# Mutating a nanobody against an Asp23/Gls24 family protein

The target is an Asp23/Gls24 family envelope stress response protein from Actinomycetes: MDAASQELTAARIAEIVSRVPGVAALDGGMFGEVATYLPHERILGVRLRDDGSVDVHVTAYRGVPLPQLAARIRRALAENVRIDVTIADIVEPG

The starting binder is a nanobody, numbered sequentially: QVQLVETGGGLVQPGGSLRLSCTASGFTFSRNYMTWYRQAPGKQRELVAVIKPLSGKANYTDSVRGRFTISRDNTKNMVYLQMNSLKPEDTAVYYCNVMTNDSWGQGTQVTVSS

In silico complex, binder last:
Amino acid sequence: MDAASQELTAARIAEIVSRVPGVAALDGGMFGEVATYLPHERILGVRLRDDGSVDVHVTAYRGVPLPQLAARIRRALAENVRIDVTIADIVEPG
Amino acid sequence: QVQLVETGGGLVQPGGSLRLSCTASGFTFSRNYMTWYRQAPGKQRELVAVIKPLSGKANYTDSVRGRFTISRDNTKNMVYLQMNSLKPEDTAVYYCNVMTNDSWGQGTQVTVSS
Repeated sequence: MDAASQELTAARIAEIVSRVPGVAALDGGMFGEVATYLPHERILGVRLRDDGSVDVHVTAYRGVPLPQLAARIRRALAENVRIDVTIADIVEPG
Repeated sequence: QVQLVETGGGLVQPGGSLRLSCTASGFTFSRNYMTWYRQAPGKQRELVAVIKPLSGKANYTDSVRGRFTISRDNTKNMVYLQMNSLKPEDTAVYYCNVMTNDSWGQGTQVTVSS
């Protein structure tokens, strides 16, 4: 799979993760350093590692047990590869 | 299109304080990281501070940590930089920006001099 296809995959992962109940947003870390970098944009909160694993960072709404939220994210992605989920931040529901 | 307008700069003595303001438009402000950069004459532009959109957590370059405070008001689409204990090395043009944007406003000049 070439780099352009992996970059399209990062955008799809971000879209899927953003819709998971309990996820407030993708989380780019404290300087936006957690991202997939594209020529004209940055997809925050998703890194596609060289070994094929996927690193996902999110801001979560308070109230969902974190192991349950991580399981929701992994299930939504339905990937055959390792998915690392980091709950980087927690915010109150609006 | 992204528009950024910085204000609040001026001339101040060492040890003084200033509060910079930035009005932002052309993007969904409440969902984006906001930043302050500065550029002194003959130097490259450097990151000063960053603030996350939802939690409001902030981070700073080491040279300003403890002296500067970034904040945001999502209802007014504004970001601020409170600068205390100013030193001559803080003299620069200060720019705000949104994390992913390559375009810059005119900035606001801060001069720290006796």

The target site joins an exposed hydrophobic pair, Met30 and Phe31, to flanking glycines and the charged Asp27, Arg42 and Asp89. The binder approaches it mainly through CDR2, with contributions from CDR1, CDR3 and the framework. All structures and outcomes here reflect a model's predictions, not laboratory measurements.

## Trial 1: N59W

N59W, in CDR2, is predicted to stabilize the complex. Asparagine and tryptophan both lie against target Met30 and Phe31, but the indole ring probably covers these nonpolar side chains better. Binder Tyr33 also shifts its packing from target Gly28 and Leu44 to the same pair. This variant becomes the running best.

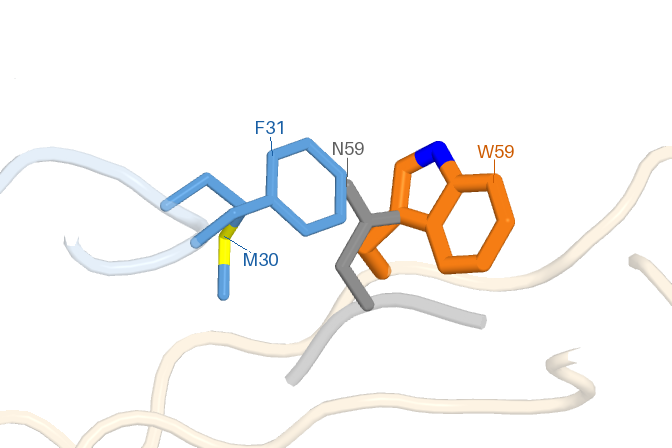
N59W beside target Met30 and Phe31, with the old side chain gray, the new one orange and target residues blue. Each close-up shows one of several predicted models, with close polar atoms joined by dashes; a bond that most other predictions lack is treated as absent in the text.

## Trial 2: K52T

K52T is predicted to bind far worse, and the model finds no reliable pose. In CDR2, Lys52 forms salt bridges with target Asp27 and Asp89 while resting against Met30. Short, neutral threonine presumably lacks both the reach and the charge for this job.

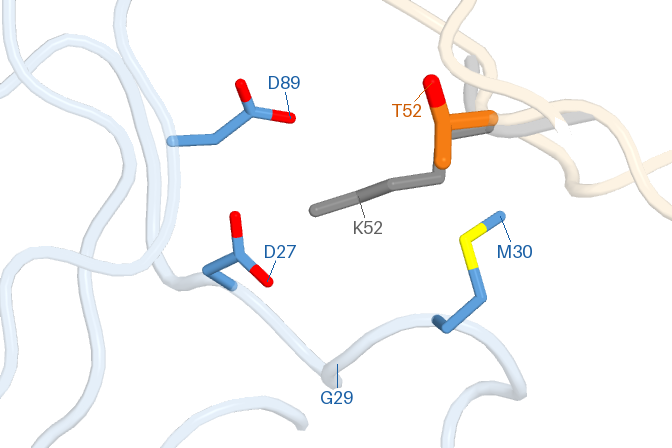
K52T overlaid on the earlier pose, near target Asp27, Met30 and Asp89.

## Trial 3: L54I/S55K/W59V

L54I/S55K/W59V greatly underperforms in silico, leaving the binder's placement uncertain. Leu54 only grazes target Ala25 and Val91, but Ser55 hydrogen-bonds to target Asp89, and valine offers less surface than Trp59. The effects of these CDR2 mutations cannot be separated.

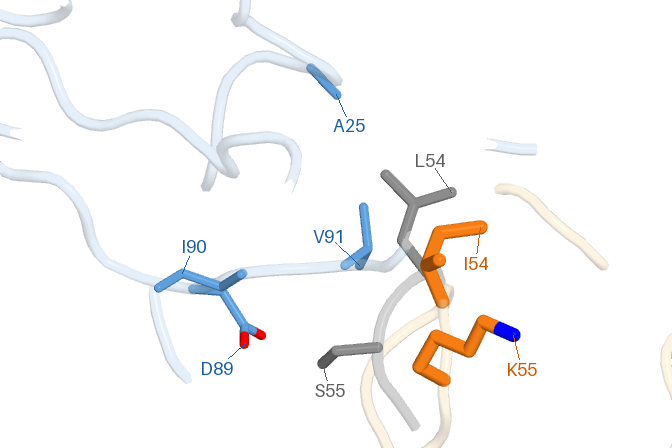
S55K and L54I overlaid on the earlier pose, near target Ala25, Asp89 and Val91.

## Trial 4: Y33F/S55G/K57R

By the model, Y33F/S55G/K57R is much less likely to bind, with no dependable pose. The mutations remove the hydroxyls of CDR1's Tyr33 and of Ser55, residues that hydrogen-bond to the target's Gly29 backbone and Asp89, respectively. Arginine keeps the charge that pairs Lys57 with target Asp89 but changes its geometry.

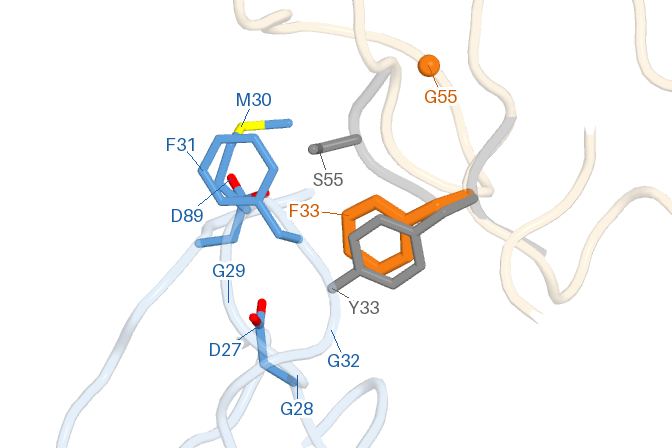
Y33F and S55G overlaid on the earlier pose, near target Gly29, Phe31 and Asp89.

## Trial 5: S55G/A58L/T100W

S55G/A58L/T100W outperforms the running best in silico and replaces it. In CDR3, Thr100 only brushes target Arg42, whereas tryptophan packs against both Arg42 and Gly32, plausibly because its flat ring suits arginine and exposed backbone. Leu58, like alanine, hardly meets target Met30.

Gly55 gives up serine's hydrogen bond to target Asp89. Meanwhile, binder Lys57 trades its salt bridge for hydrogen bonds to the target's Ala88 backbone and, through its own backbone, to Asp89. The gain belongs to the mutations as a set.

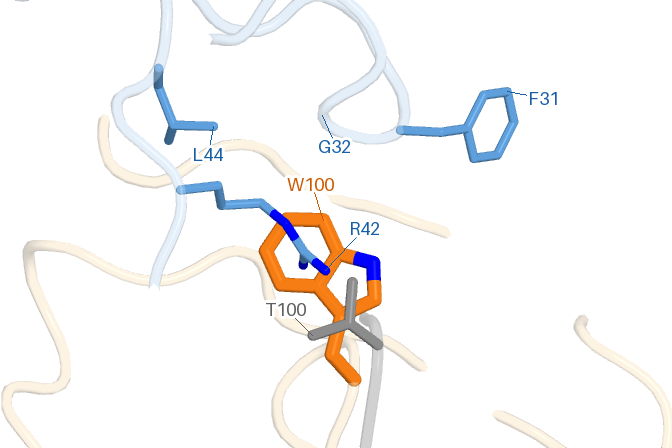
T100W beside target Gly32 and Arg42.

## Trial 6: Y33R/G56D/K57S

Y33R/G56D/K57S is computed to be highly unfavorable, and no convincing pose emerges. Arginine replaces the ring lying over target Gly29, Met30 and Phe31. In CDR2, adding aspartate and removing lysine may make the loop repel target Asp89.

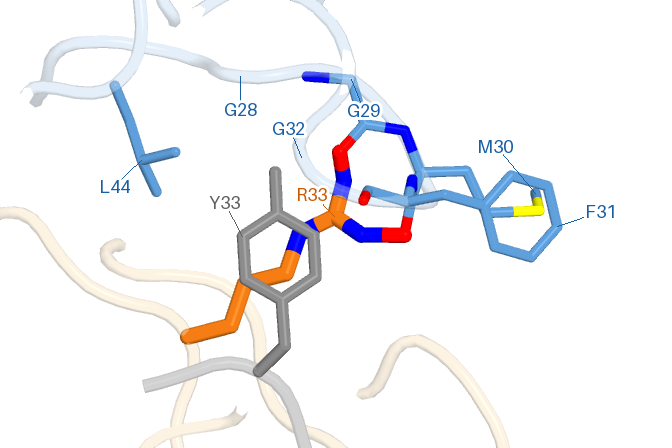
Y33R near target Gly29, Met30 and Phe31.

## Trial 7: Y33L/G55Y/G56L

Y33L/G55Y/G56L is predicted to destabilize the complex severely, leaving its geometry unresolved. Leucine cannot reproduce Tyr33's side-chain hydrogen bonding to the target backbone at Gly28 and Gly29. Bulky replacements for the glycines, which only skim target Asp89, may also strain CDR2.

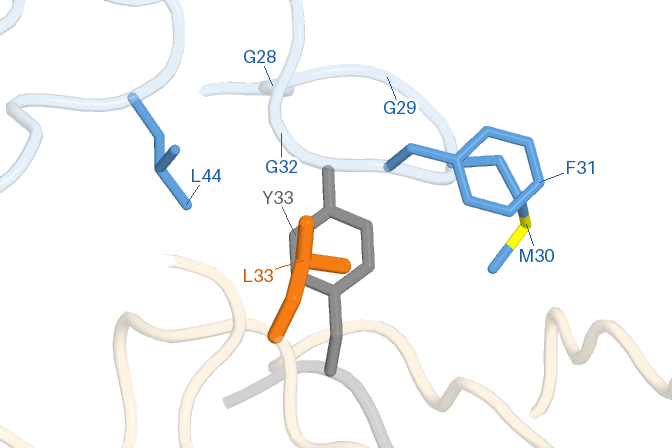
Y33L near target Gly28, Gly29 and Met30.

## Trial 8: L54G/G56R/K57Y

Predicted binding is far worse with L54G/G56R/K57Y, which the model cannot place reliably. Glycine removes the leucine side chain now resting on target Ala24, and tyrosine replaces the lysine bonded to target Ala88 and Asp89. Any attraction between Arg56 and that aspartate appears insufficient to compensate.

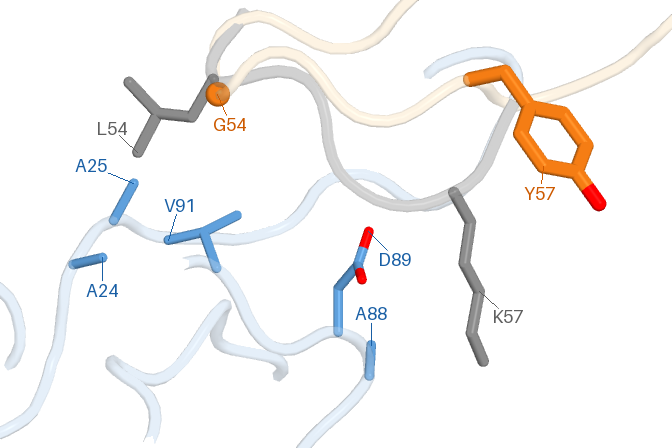
K57Y and L54G overlaid on the earlier pose, near target Ala24, Ala88 and Asp89.

## Trial 9: G55Y/G56Y/M99F

G55Y/G56Y/M99F underperforms badly in silico and yields no trustworthy pose. Tyrosines may crowd CDR2 beside target Asp89 and Val91, while a rigid ring replaces CDR3's flexible Met99 against target Phe31. Either change could contribute.

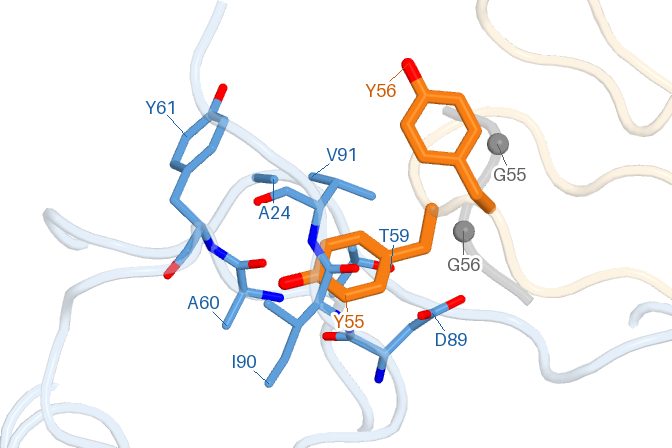
G55Y and G56Y overlaid on the earlier pose, near target Asp89 and Val91.

## Trial 10: G56P/L58F/W100R

G56P/L58F/W100R is computed to be strongly unfavorable. Arg100 loses tryptophan's contact with target Gly32 and puts positive charge beside target Arg42, a likely source of repulsion. Pro56 packs against target Asp89, but binder Lys57 loses its backbone hydrogen bond there. Phe58 remains as peripheral as leucine.

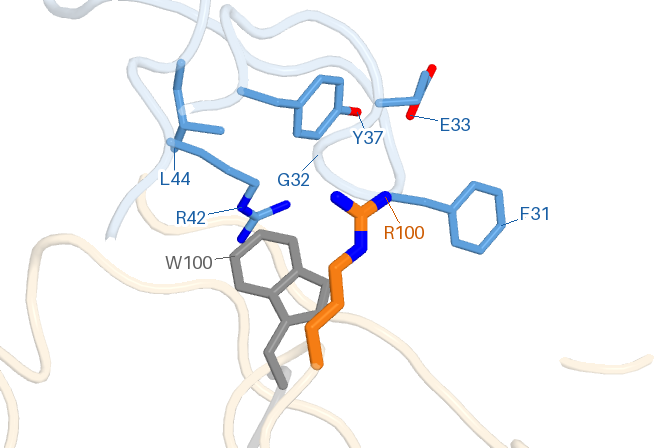
W100R beside target Gly32 and Arg42.

## Trial 11: L58A/W59N/W100T

Reverting L58A/W59N/W100T makes the design much less likely to bind, by the model. Asn59 retains contact with target Phe31 but loses Met30, Thr100 merely skirts target His40 through Arg42, and Ala58 stays marginal. Binder Lys57 exchanges its hydrogen bonds for its old salt bridge. Gly55 remains, so it cannot sustain the predicted gains alone.

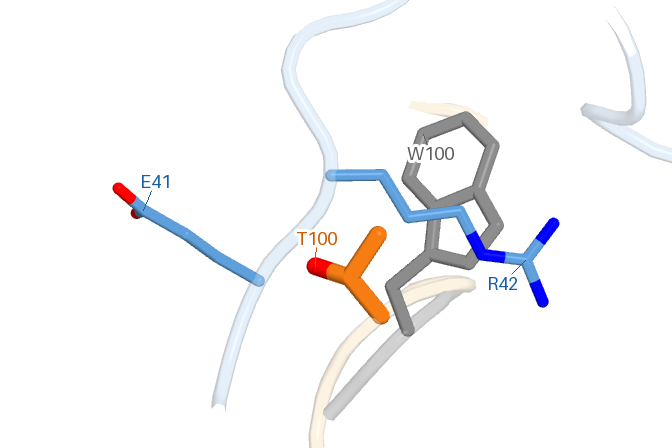
W100T near target Glu41 and Arg42, with the old binder overlaid on the new pose.

## Trial 12: Y33G

Y33G is predicted to bind far worse. Glycine loses tyrosine's hydrogen bonds and its packing across target Gly29, Met30 and Phe31, keeping only a faint contact with Leu44. Binder Trp100 also leaves target Gly32, suggesting that Tyr33 supports the surrounding interface.

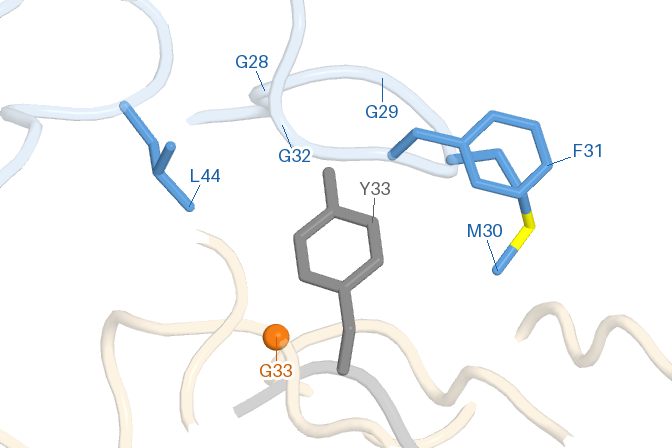
Y33G near target Gly29, Met30, Phe31 and Leu44.

## Trial 13: G55A

G55A is predicted to destabilize the complex greatly. Glycine scarcely touches target Asp89, alanine makes no consistent contact, and binder Tyr33 actually gains packing. The contacts do not explain this result. Loop conformation may matter, although the earlier designs accommodate serine here.

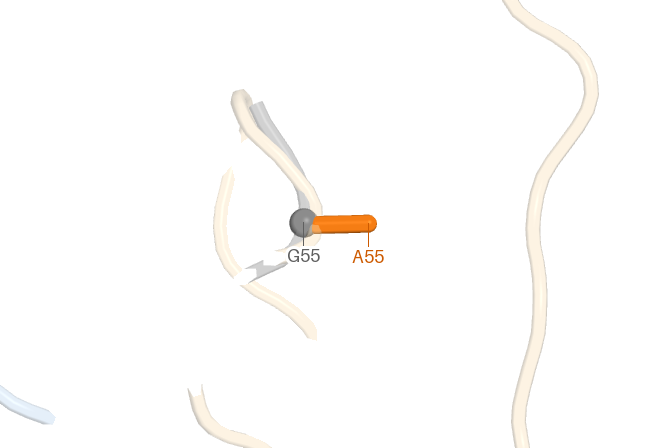
G55A, with no target residue close enough to be drawn.

## Trial 14: P53M

P53M underperforms in silico. This CDR2 proline has no persistent target contact, whereas methionine reaches target Ala25, Leu26 and Leu44. However, binder Lys57 loses its hydrogen bond to target Ala88 and its packing on Asp89, and binder Trp100 leaves target Gly32. Proline may help by holding the loop in shape.

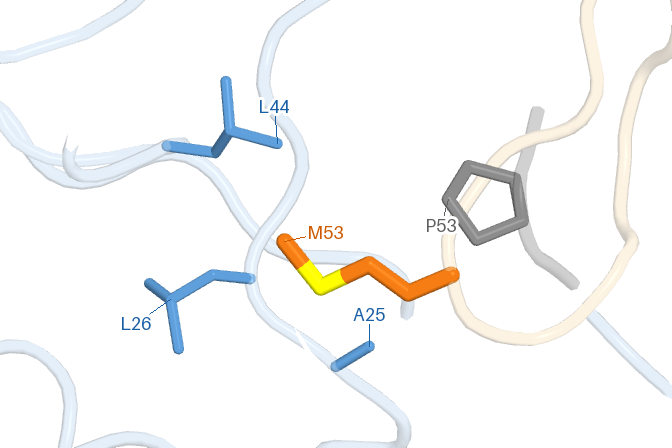
P53M beside target Ala25, Leu26 and Leu44.

## Trial 15: Y33M

Y33M is computed to be very unfavorable. Methionine still packs against target Met30 and Phe31 and adds Leu44, but loses the hydrogen bonds to the Gly28 and Gly29 backbone. Hydrophobic contact alone seems inadequate, even with a new salt bridge between binder Arg31 and target Glu15.

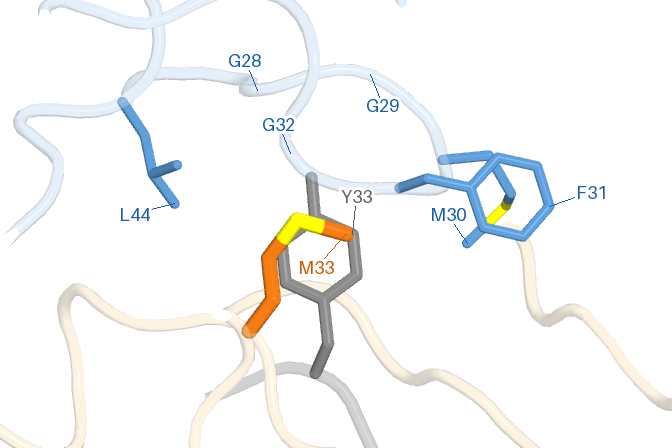
Y33M near target Gly29, Met30, Phe31 and Leu44.

## Trial 16: G56A

G56A is predicted to bind worse. Glycine only brushes target Asp89 and Val91, while alanine gains a hydrogen bond from its backbone to Asp89. The contacts offer no explanation, but the loop may need a backbone shape that glycine adopts more easily.

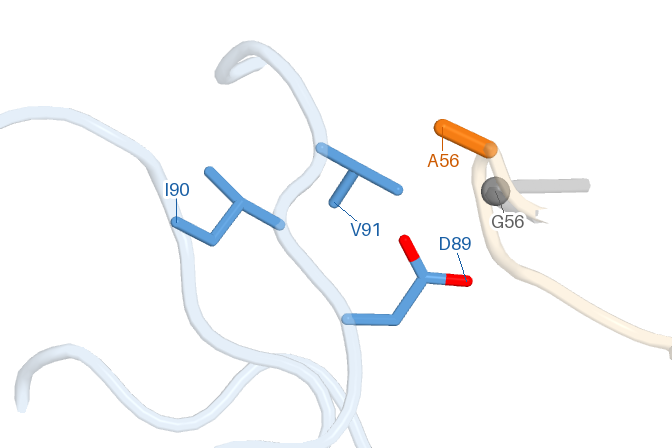
G56A beside target Asp89 and Val91.

## Trial 17: G56E

With G56E, the model finds binding much less likely and settles on no reliable pose. Glutamate probably combines the cost of losing glycine with repulsion from nearby target Asp89.

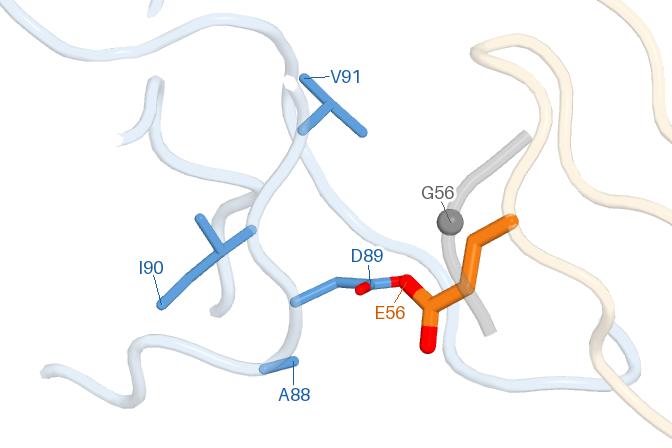
G56E overlaid on the earlier pose, near target Asp89 and Val91.

## The resulting design

The best design, from trial 5, carries S55G/A58L/N59W/T100W: QVQLVETGGGLVQPGGSLRLSCTASGFTFSRNYMTWYRQAPGKQRELVAVIKPLGGKLWYTDSVRGRFTISRDNTKNMVYLQMNSLKPEDTAVYYCNVMWNDSWGQGTQVTVSS

It is predicted to bind far better than the starting nanobody, with moderate confidence in the modelled interface.

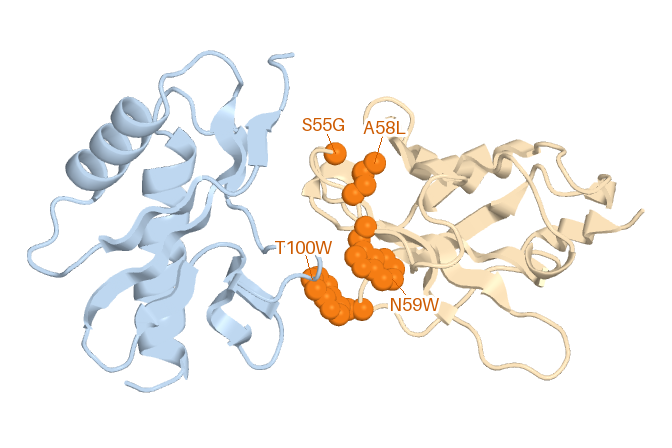
The final complex, with the target pale blue, the binder pale orange and the mutated side chains as orange spheres.

## What the target asks of a binder

The predictions favor aromatic cover for the target's Met30 and Phe31, supplied by binder Trp59 and Tyr33 with support from Val50 and Met99. Tyrosine suits position 33 because it can also hydrogen-bond to the target's glycine-rich backbone. The target's Asp27 and Asp89 call for a long, positive side chain, binder Lys52.

Binder Lys57 beside target Ala88 and Asp89, and binder Trp100 against target Gly32 and Arg42, complete the favored arrangement, although neither position is tested alone.

In CDR2, the predictions favor keeping Pro53, Gly55 and Gly56 despite their sparse contacts. They argue against replacing Tyr33, shortening Lys52 or enlarging these glycines, and suggest avoiding like charges beside target Asp89 and Arg42.